# Designing a minibinder for a bacterial helix-turn-helix protein

The target, a bacterial helix-turn-helix domain-containing protein: MQPTTSHPTAASGSSSVRQQKGNPIWVEQCQYPAGEANCFDRDTHTIFLSLAARPVRLLQIHDGKVYQGLYRKGDISIAPANQPLFARWESDDHYLQMGLAAGFVDHVARETLNQTVNSLEIVPSFQIRDAQIESIGYLLLAELQAHVGSQLYLESLANVLAVHLLRQYMAAPVHLPVYQGGLAQPQLGQVLEYMHAHLEQDIKLADLATLLDMSQFHFSHLFKQSLGISPYQYLLQQRIERAKQLLKQTDRAIMEIALMCGFNSHSHLSKQFRQLTGQTPRAYRNGA

The starting binder, 85 residues long: SKKEKKKIKKALKILKKALQLRGQARQELQKGNGKKAKKLLKASKKAFKELLKVAPEMKLVVELMLESIEDDEEDIADFEEDLNN

Folding the sequences together gives this model.
């Protein structure tokens, strides 16, 4: 029986460019149409850095837990060595795949942390932002595009990346740098239901954050990771969609529709409506 | 060469500073200090532009990082808008 294990880069129909095998770090630029893959590499920590021009909805399953988010350029996932991962992406994806040899990381750990090894595990992370990983990724991308791969330079980047992973992404008995993508499905459902039920009312960020027992910053961040837009921008979009329906389905005055949709005035609705649709409410109603 | 090695060291020092400023901006935003975060991002952008002058061959890296900082600035603006609405 053939094993059906694959990396995301092993999926059909894409181009890639790789650095020479044998280095402690290698890089590949990957493009794939919508698809899915089972990812497993015994000896390699794999880091994915999104280069997508348009956001990509990605689902990842690790250890029975489901993580979902709308990946945008600069979002990072870390798939540690010897840990199975399932991934599904719903549209064309473009990313940088960085491989870091697990044995190299173990060596760096012994040299820099002076630790015995049995508790050294890199933890998985999904849809995170990390400026240092991002900069290393862009440096590797530049080397790849210039068709230059100085051994010393690549080793230097590998060392920096390994130390960074050990400092920020290593499992510890008490604390882990835990990442879960956007909002969990029950939380997202709860917030969206609340927003829809109170659409015409004044909804504060604090109200939404309190609903989920989160800080306002944490909530805003996770919401944007789930949907790709801020809570306020989502609210405006929903209010405009309701206004569209009322404009086409009723003869109500524009001022009345504005208030029914949670806008403060005719002017407030008209400004937002034109920004989102390209037309005034009156023009939209008349079918122009 | 010795001249090339010195140029590379200077470029790496500027890059490190630019990255530190961006990381500090994220920390300040997490504390709710959007104004300070914006100042730090502006300083980071200035450092990246300085890097490009020292090492023009890093144009791709600088362009990509500047785009990422613009995304950070947009995220700050979105959060501030959320707080006010």
């Amino acid at each position: 029986m053939q094993p059906t294990t694959s990396h995301p880069t092993a999926a059909s129909g894409s181009s890639s460019v790789r650095q020479q095998k044998g280095n402690p770090i290698w890089v590949e630029q990957c493009q794939y149409p919508a698809g899915e893959a089972n990812c497993f590499d015994r000896d390699t920590h794999t880091i994915f850095l999104s280069l997508a021009a348009r956001p990509v909805r990605l689902l990842q399953i690790h250890d029975g837990k489901v993580y979902q988010g709308l990946y945008r350029k600069g979002d990072i996932s870390i798939a540690p060595a010897n840990q199975p991962l399932f991934a599904r992406w719903e549209s064309d994806d473009h990313y940088l795949q960085m491989g870091l040899a697990a044995g190299f990381v173990d060596h760096v750990a012994r040299e820099t942390l002076n630790q015995t090894v049995n508790s050294l595990e890199i933890v998985p992370s999904f849809q995170i932002r990390d400026a240092q990983i991002e900069s290393i990724g862009y440096l590797l991308l530049a080397e790849l595009q210039a068709h230059v791969g100085s051994q010393l330079y690549l080793e230097s980047l590998a060392n920096v990346l390994a130390v960074h992973l050990l400092r920020q992404y290593m499992a510890a008995p008490v604390h882990l740098p835990v990442y879960q993508g956007g909002l969990a499905q029950p939380q997202l459902g709860q917030v969206l239901e609340y927003m829809h039920a109170h659409l015409e009312q004044d909804i504060k960020l604090a109200d939404l954050a309190t609903l989920l027992d989160m800080s306002q910053f944490h909530f805003s961040h996770l919401f944007k990771q789930s949907l790709g837009i801020s809570p306020y921008q989502y609210l405006l979009q929903q209010r405009i969609e309701r206004a569209k329906q009322l404009l086409k389905q009723t003869d109500r005055a524009i001022m009345e529709i504005a208030l029914m949709c949670g806008f403060n005035s005719h002017s407030h609705l008209s400004k937002q409506f034109r920004q989102l649709t390209g037309q005034t409410p009156r023009a939209y109603r008349n079918g122009a | 060469s010795k001249k090339e090695k010195k140029k590379i060291k200077k470029a790496l020092k500027i890059l490190k500073k630019a990255l530190q400023l961006r990381g500090q901006a994220r920390q300040e935003l997490q504390k709710g200090n959007g104004k300070k975060a914006k100042k730090l991002l502006k300083a980071s952008k200035k450092a990246f532009k300085e890097l490009l002058k020292v090492a023009p061959e890093m144009k791709l890296v600088v362009e990509l990082m500047l785009e990422s900082i613009e995304d950070d600035e947009e995220d700050i603006a979105d959060f501030e808008e959320d707080l006010n609405n």

The site has two main patches. One runs from target Arg129 to Gln145, mostly along a helix, and meets binder helices 1 and 3. In the other, target Leu205, Gln216, Phe217 and Ser220 surround binder Phe79. Acidic residues on binder helix 3 also form salt bridges with target Arg72, Lys73 and Lys224.

All structures and outcomes here are computed, not measured in an assay. Each mutant is built on and compared with the current lead, the best design so far.

## 1. Leu15→His

Could you tell me whether Leu15→His improves this binder's affinity for the target?

Result: Yes, predicted affinity improves greatly. On binder helix 1, leucine only grazes target Leu139, whereas histidine hydrogen-bonds to target Ser135. A polar ring with a partner probably serves better here than a hydrophobic side chain with little to cover. This mutant becomes the current lead.

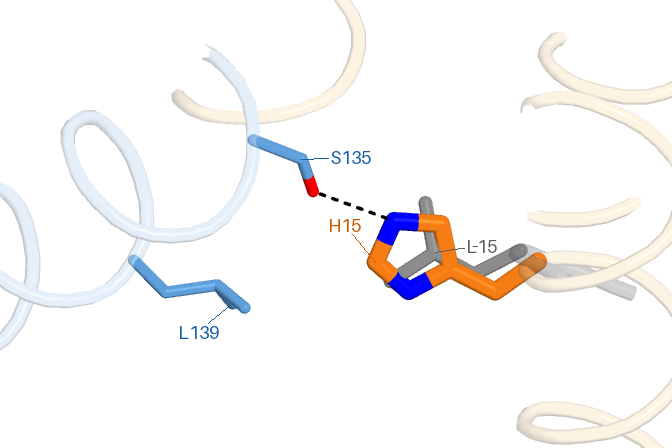
Leu15→His, with the old side chain in gray, the new one in orange, and target Ser135 and Leu139 in blue. Throughout, dashed lines are the polar contacts of just the one model drawn; the text counts only contacts that most of the models share.

## 2. Arg26→Phe

True or false: Arg26→Phe strengthens binding to the target?

Result: False; predicted binding is essentially unchanged. Arginine, on helix 1, hardly reaches target Arg129 and His221, while phenylalanine rests against target Arg129 and Ala131. Binder Asp72 gains a salt bridge with target Arg129, but binder Gln30 leaves target Phe217, so gains and losses may cancel. The swap is set aside.

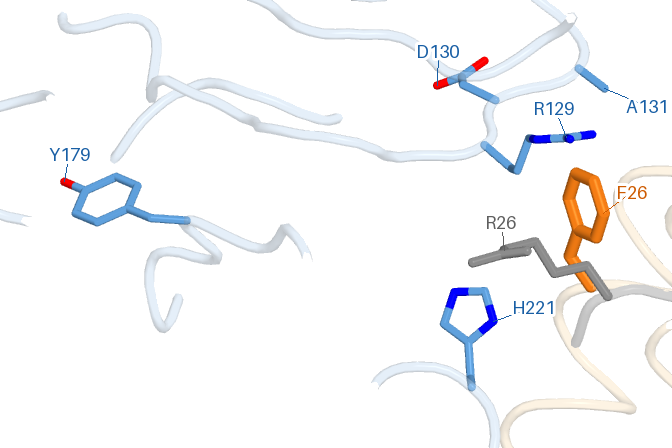
Arg26→Phe with target Arg129, Asp130, Ala131, Tyr179 and His221.

## 3. Leu19→Val

Is the interaction with the target likely to be reinforced by Leu19→Val?

Result: Yes, it is predicted to be reinforced. This helix 1 position keeps its contacts with target Ala131 and Ser135 and adds target Gln132. The shorter, branched valine may fit more snugly against the target helix. It joins His15 in the current lead.

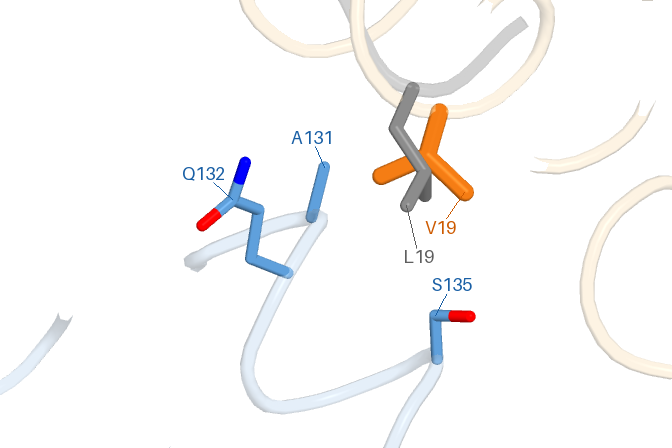
Leu19→Val with target Ala131, Gln132 and Ser135.

## 4. Asn85→Gln

Is the Asn85→Gln mutant better, worse or the same as the current lead for binding the target?

Result: The same, as modelled. The binder's last residue sits in a loop and lies against target Tyr232 either way. Lengthening the amide side chain by one carbon finds no new partner, and Asn85 stays.

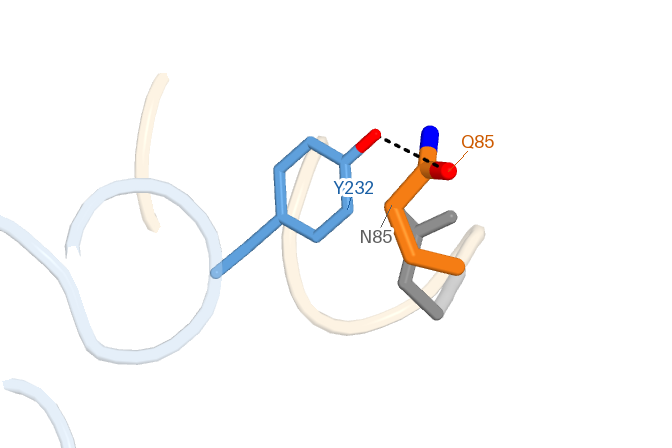
Asn85→Gln beside target Tyr232.

## 5. Phe79→Trp

Does Phe79→Trp compromise binding relative to the current lead?

Result: Yes, it compromises predicted binding. Phenylalanine, on helix 3, nestles among target Leu205, Gln216, Phe217 and Ser220, and of these tryptophan keeps only Phe217. The double ring is probably too bulky to settle into the same pocket. A new hydrogen bond from binder Ser68 to target Lys73 does not make up the difference, so Phe79 stays.

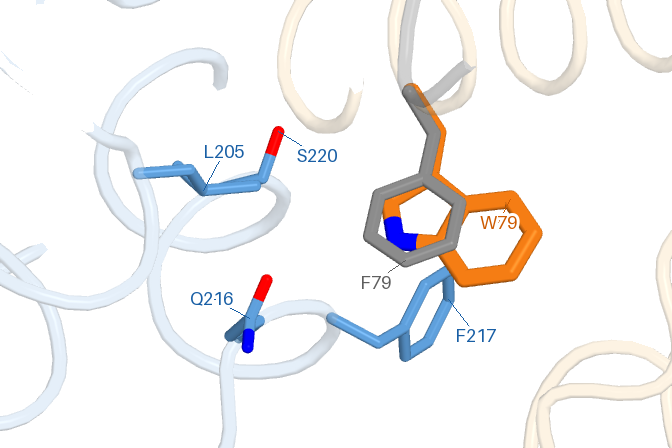
Phe79→Trp with target Leu205, Gln216, Phe217 and Ser220.

## 6. Arg22→Tyr/Arg26→Phe/Gly34→Ile/Glu74→Gln

Would you rate Arg22→Tyr/Arg26→Phe/Gly34→Ile/Glu74→Gln as positive, negative or null for affinity?

Result: Positive, by prediction. On helix 1, binder Arg22 forms a salt bridge with target Glu134 but sits near the like charge of target Arg129. Tyrosine gives up the bridge and hydrogen-bonds to that arginine, still touching target Ala131. Binder Phe26 spreads across target Arg129, Asp130 and Ala131, where the old side chain meets only the first.

On helix 2, Ile34 reaches target Phe217, whereas glycine has no stable contact. On helix 3, Gln74 loses the glutamate's faint contact with target Lys224. Elsewhere, binder Leu64 and Ser68 engage target Lys73, while binder Asp78, Glu81 and Asp82 lose some packing.

Less charge repulsion and more hydrophobic cover are plausible reasons, but no single swap can take the credit, and Arg26→Phe alone is neutral in mutant 2. All four pass into the current lead.

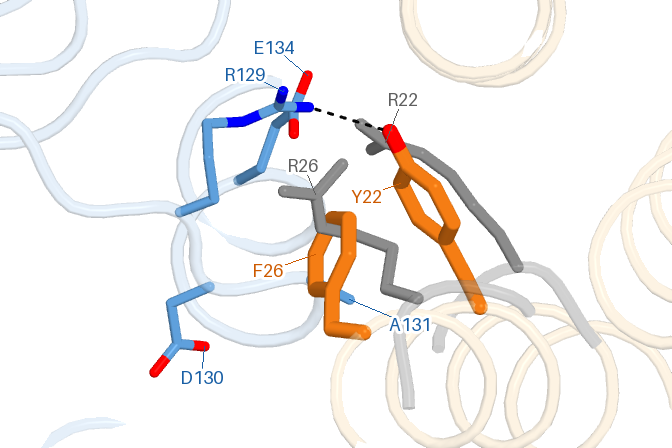
Arg22→Tyr/Arg26→Phe with target Arg129, Asp130, Ala131 and Glu134.

## 7. Met58→Tyr

Could you tell me whether Met58→Tyr improves affinity for the target?

Result: No, computed affinity is steady. From a binder loop, methionine just brushes target Leu139, and tyrosine leans on it more fully. Binder Asp75 also gains packing against target Lys224. The added contact brings no clear benefit, and Met58 stays.

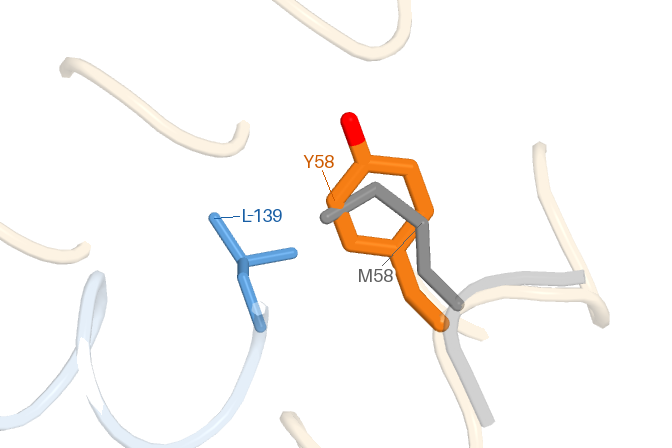
Met58→Tyr beside target Leu139.

## 8. Leu64→Ser

True or false: Leu64→Ser strengthens binding to the target?

Result: False; modelled binding gets weaker. Leucine, on helix 3, lies against target Lys73 and Tyr138, with a backbone hydrogen bond to the lysine. Serine keeps only the tyrosine contact, and binder Ser68 loses its hydrogen bonds to both residues. Despite extra packing by binder Leu60 and Asp75, serine seems too small to support this cluster. Leu64 stays.

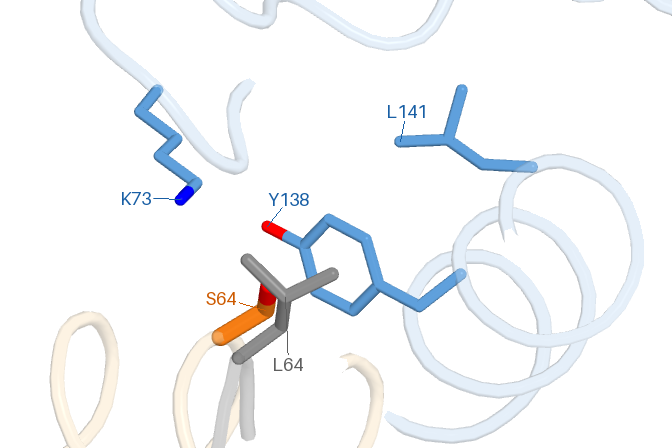
Leu64→Ser with target Lys73, Tyr138 and Leu141.

## 9. Val19→Leu

Is the interaction likely to be reinforced by Val19→Leu?

Result: No, it is predicted to be undermined. Restoring leucine on helix 1 keeps target Ala131 but trades target Gln132 for Ser135. This agrees with mutant 3: in both backgrounds the preferred residue is valine, whose compact shape may suit the surface by target Gln132. Val19 stays.

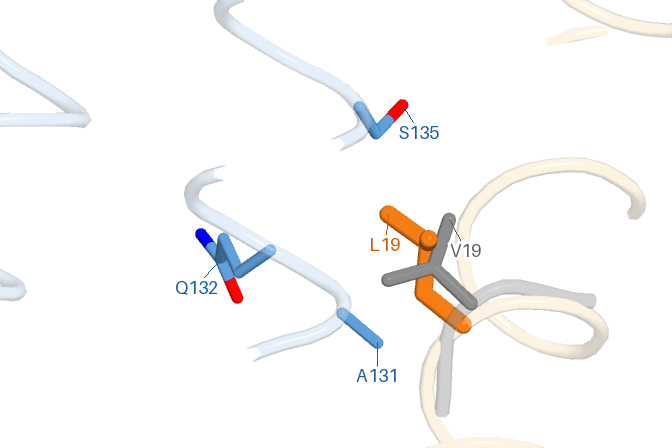
Val19→Leu with target Ala131, Gln132 and Ser135.

## 10. Met65→His

Is the Met65→His mutant better, worse or the same as the current lead?

Result: The same, in the prediction. Methionine, on helix 3, touches target Glu134, Ser135 and Tyr138. Histidine lets go of the glutamate, but binder Tyr22 now packs against it and hydrogen-bonds to it, which may compensate. Met65 stays.

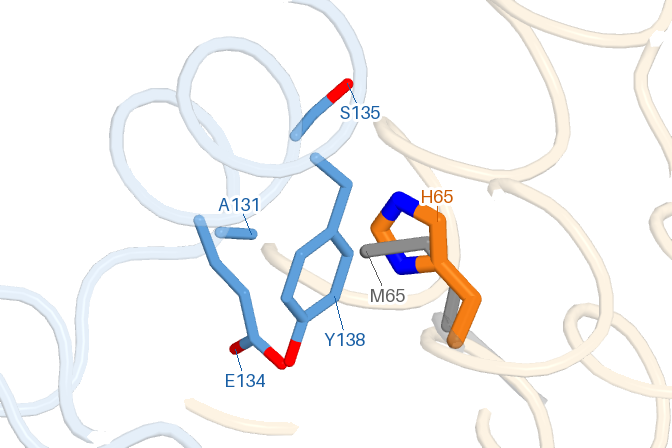
Met65→His with target Ala131, Glu134, Ser135 and Tyr138.

## 11. Leu29→Gln/Leu60→Gln/Leu64→Phe/Phe79→Ser

Does Leu29→Gln/Leu60→Gln/Leu64→Phe/Phe79→Ser compromise binding relative to the current lead?

Result: Yes, predicted binding suffers badly. On helix 1, Gln29 exchanges packing against target Phe217 for a hydrogen bond to target His221. On helix 3, Gln60 keeps target Ala142 and bonds to target Gln145, while Phe64 shifts some packing from target Lys73 to Leu141. Binder Ser79 keeps target Phe217 and bonds to His221, but abandons target Leu205, Gln216 and Ser220.

Binder Gln27 and Gln30 gain hydrogen bonds, yet binder Asp75, Asp82 and Leu83 lose links to target Lys224, Tyr232 and Leu205, respectively. New polar contacts apparently cannot replace the lost hydrophobic packing, though no swap is tested alone. None is kept.

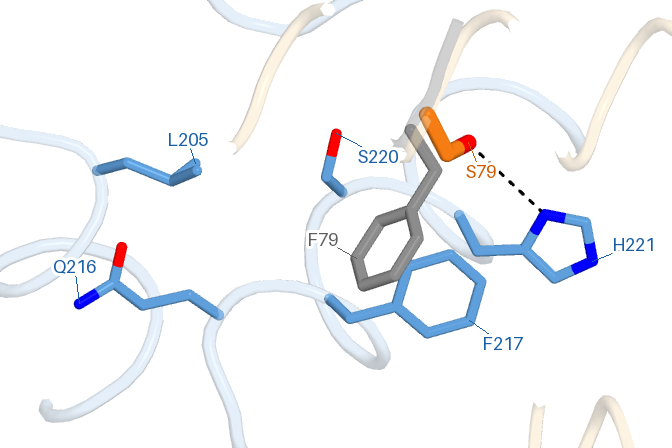
Phe79→Ser with target Leu205, Gln216, Phe217, Ser220 and His221.

## 12. Leu29→Gly/Gln30→Leu/Leu60→Gln/Asp75→Ser

Would you rate Leu29→Gly/Gln30→Leu/Leu60→Gln/Asp75→Ser as positive, negative or null for affinity?

Result: Strongly negative, as computed. On helix 1, Gly29 all but loses target Phe217, and position 30 only skims the target with either side chain. On helix 3, Gln60 again adds a bond to target Gln145, while Ser75 forfeits the salt bridges to target Arg72 and Lys224. Binder Phe26 also slips from target Asp130 and Ala131 toward His221. Lost charge pairing, lost packing and glycine's tendency to loosen helices could all contribute. The current lead stands.

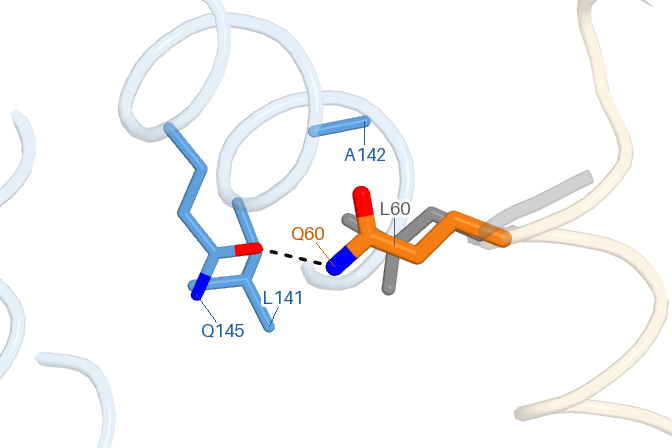
Leu60→Gln with target Leu141, Ala142 and Gln145.

## 13. Phe26→Arg/Gln30→Ser/Val61→Phe/Asp82→Glu

Could you tell me whether Phe26→Arg/Gln30→Ser/Val61→Phe/Asp82→Glu improves affinity?

Result: No, predicted affinity drops sharply. On helix 1, Arg26 brings positive charge near target Arg129 and loses target Asp130 and Ala131, while position 30 remains peripheral. On helix 3, Phe61 adds target Ser135 to valine's partners, Tyr138 and Leu139. Binder Glu82 still meets target Ser230 and Tyr232 but lacks aspartate's hydrogen bond to the tyrosine backbone.

The salt bridge from binder Asp72 to target Arg72 also disappears. Repulsion and crowding are possible causes, but the swaps' effects cannot be separated. None is kept.

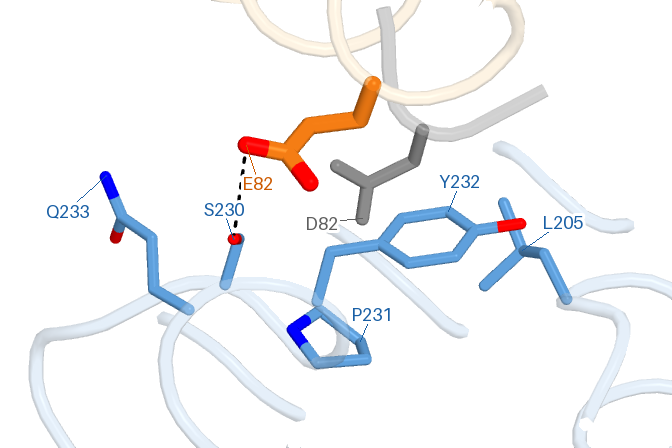
Asp82→Glu with target Leu205, Ser230, Pro231, Tyr232 and Gln233.

## 14. Leu64→Tyr

True or false: Leu64→Tyr strengthens binding to the target?

Result: False; binding is expected to weaken. Tyrosine preserves this helix 3 position's contacts with target Lys73 and Tyr138 and adds target Leu51 and Leu141. The contacts do not explain the decline. Leu64 stays.

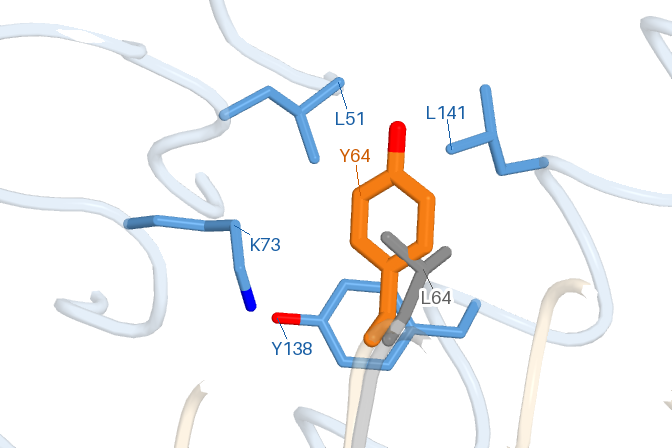
Leu64→Tyr with target Leu51, Lys73, Tyr138 and Leu141.

## 15. Leu64→Arg

Is the interaction likely to be reinforced by Leu64→Arg?

Result: No, the modelled interaction is undermined. Arginine lies along target Tyr138 and Leu141 but loses target Lys73, perhaps because both side chains are positive. As in mutant 8, binder Ser68 loses its hydrogen bonds to target Lys73 and Tyr138. Leu64 stays.

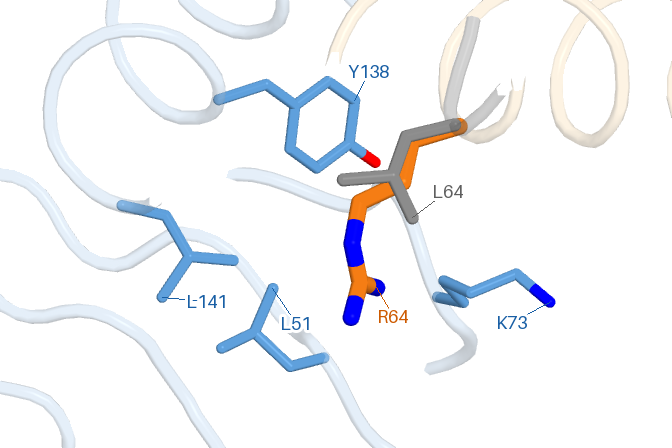
Leu64→Arg with target Leu51, Lys73, Tyr138 and Leu141.

## What this target wants

The best design is mutant 6, predicted to bind far better than the start. It carries Leu15→His/Leu19→Val/Arg22→Tyr/Arg26→Phe/Gly34→Ile/Glu74→Gln.

Its sequence: SKKEKKKIKKALKIHKKAVQLYGQAFQELQKGNIKKAKKLLKASKKAFKELLKVAPEMKLVVELMLESIEDDEQDIADFEEDLNN

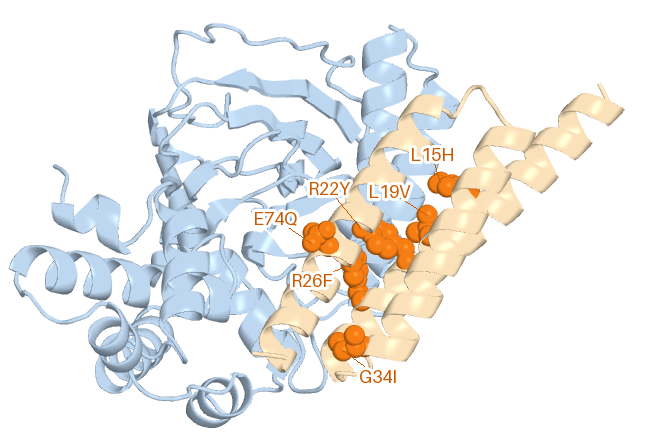
The final complex, with the target in pale blue, the binder in pale orange and the changed side chains as orange spheres.

On binder helix 1, the predictions favor a hydrogen-bonding histidine at 15, facing target Ser135, and a compact valine at 19. Both are supported by single swaps. Uncharged aromatics at binder 22 and 26, beside target Arg129, and isoleucine at binder 34, against target Phe217, are favored only as part of a group.

On helix 3, they favor hydrophobic side chains of a particular size: phenylalanine at 79 for the pocket by target Leu205 and Phe217, and leucine at 64 against target Lys73 and Tyr138. Less directly, the combined mutants suggest keeping binder Leu29, Leu60 and Val61 for packing, Asp75 for its salt bridges and Asp82 for its bond to the target backbone. Binder positions 58, 65 and 85 each tolerate the one alternative tried.

The predictions argue against tryptophan at binder 79, leucine at 19, and serine, tyrosine or arginine at 64. More tentatively, they also discourage placing positive charge beside target Arg129 or Lys73 and trading hydrophobic packing for scattered hydrogen bonds.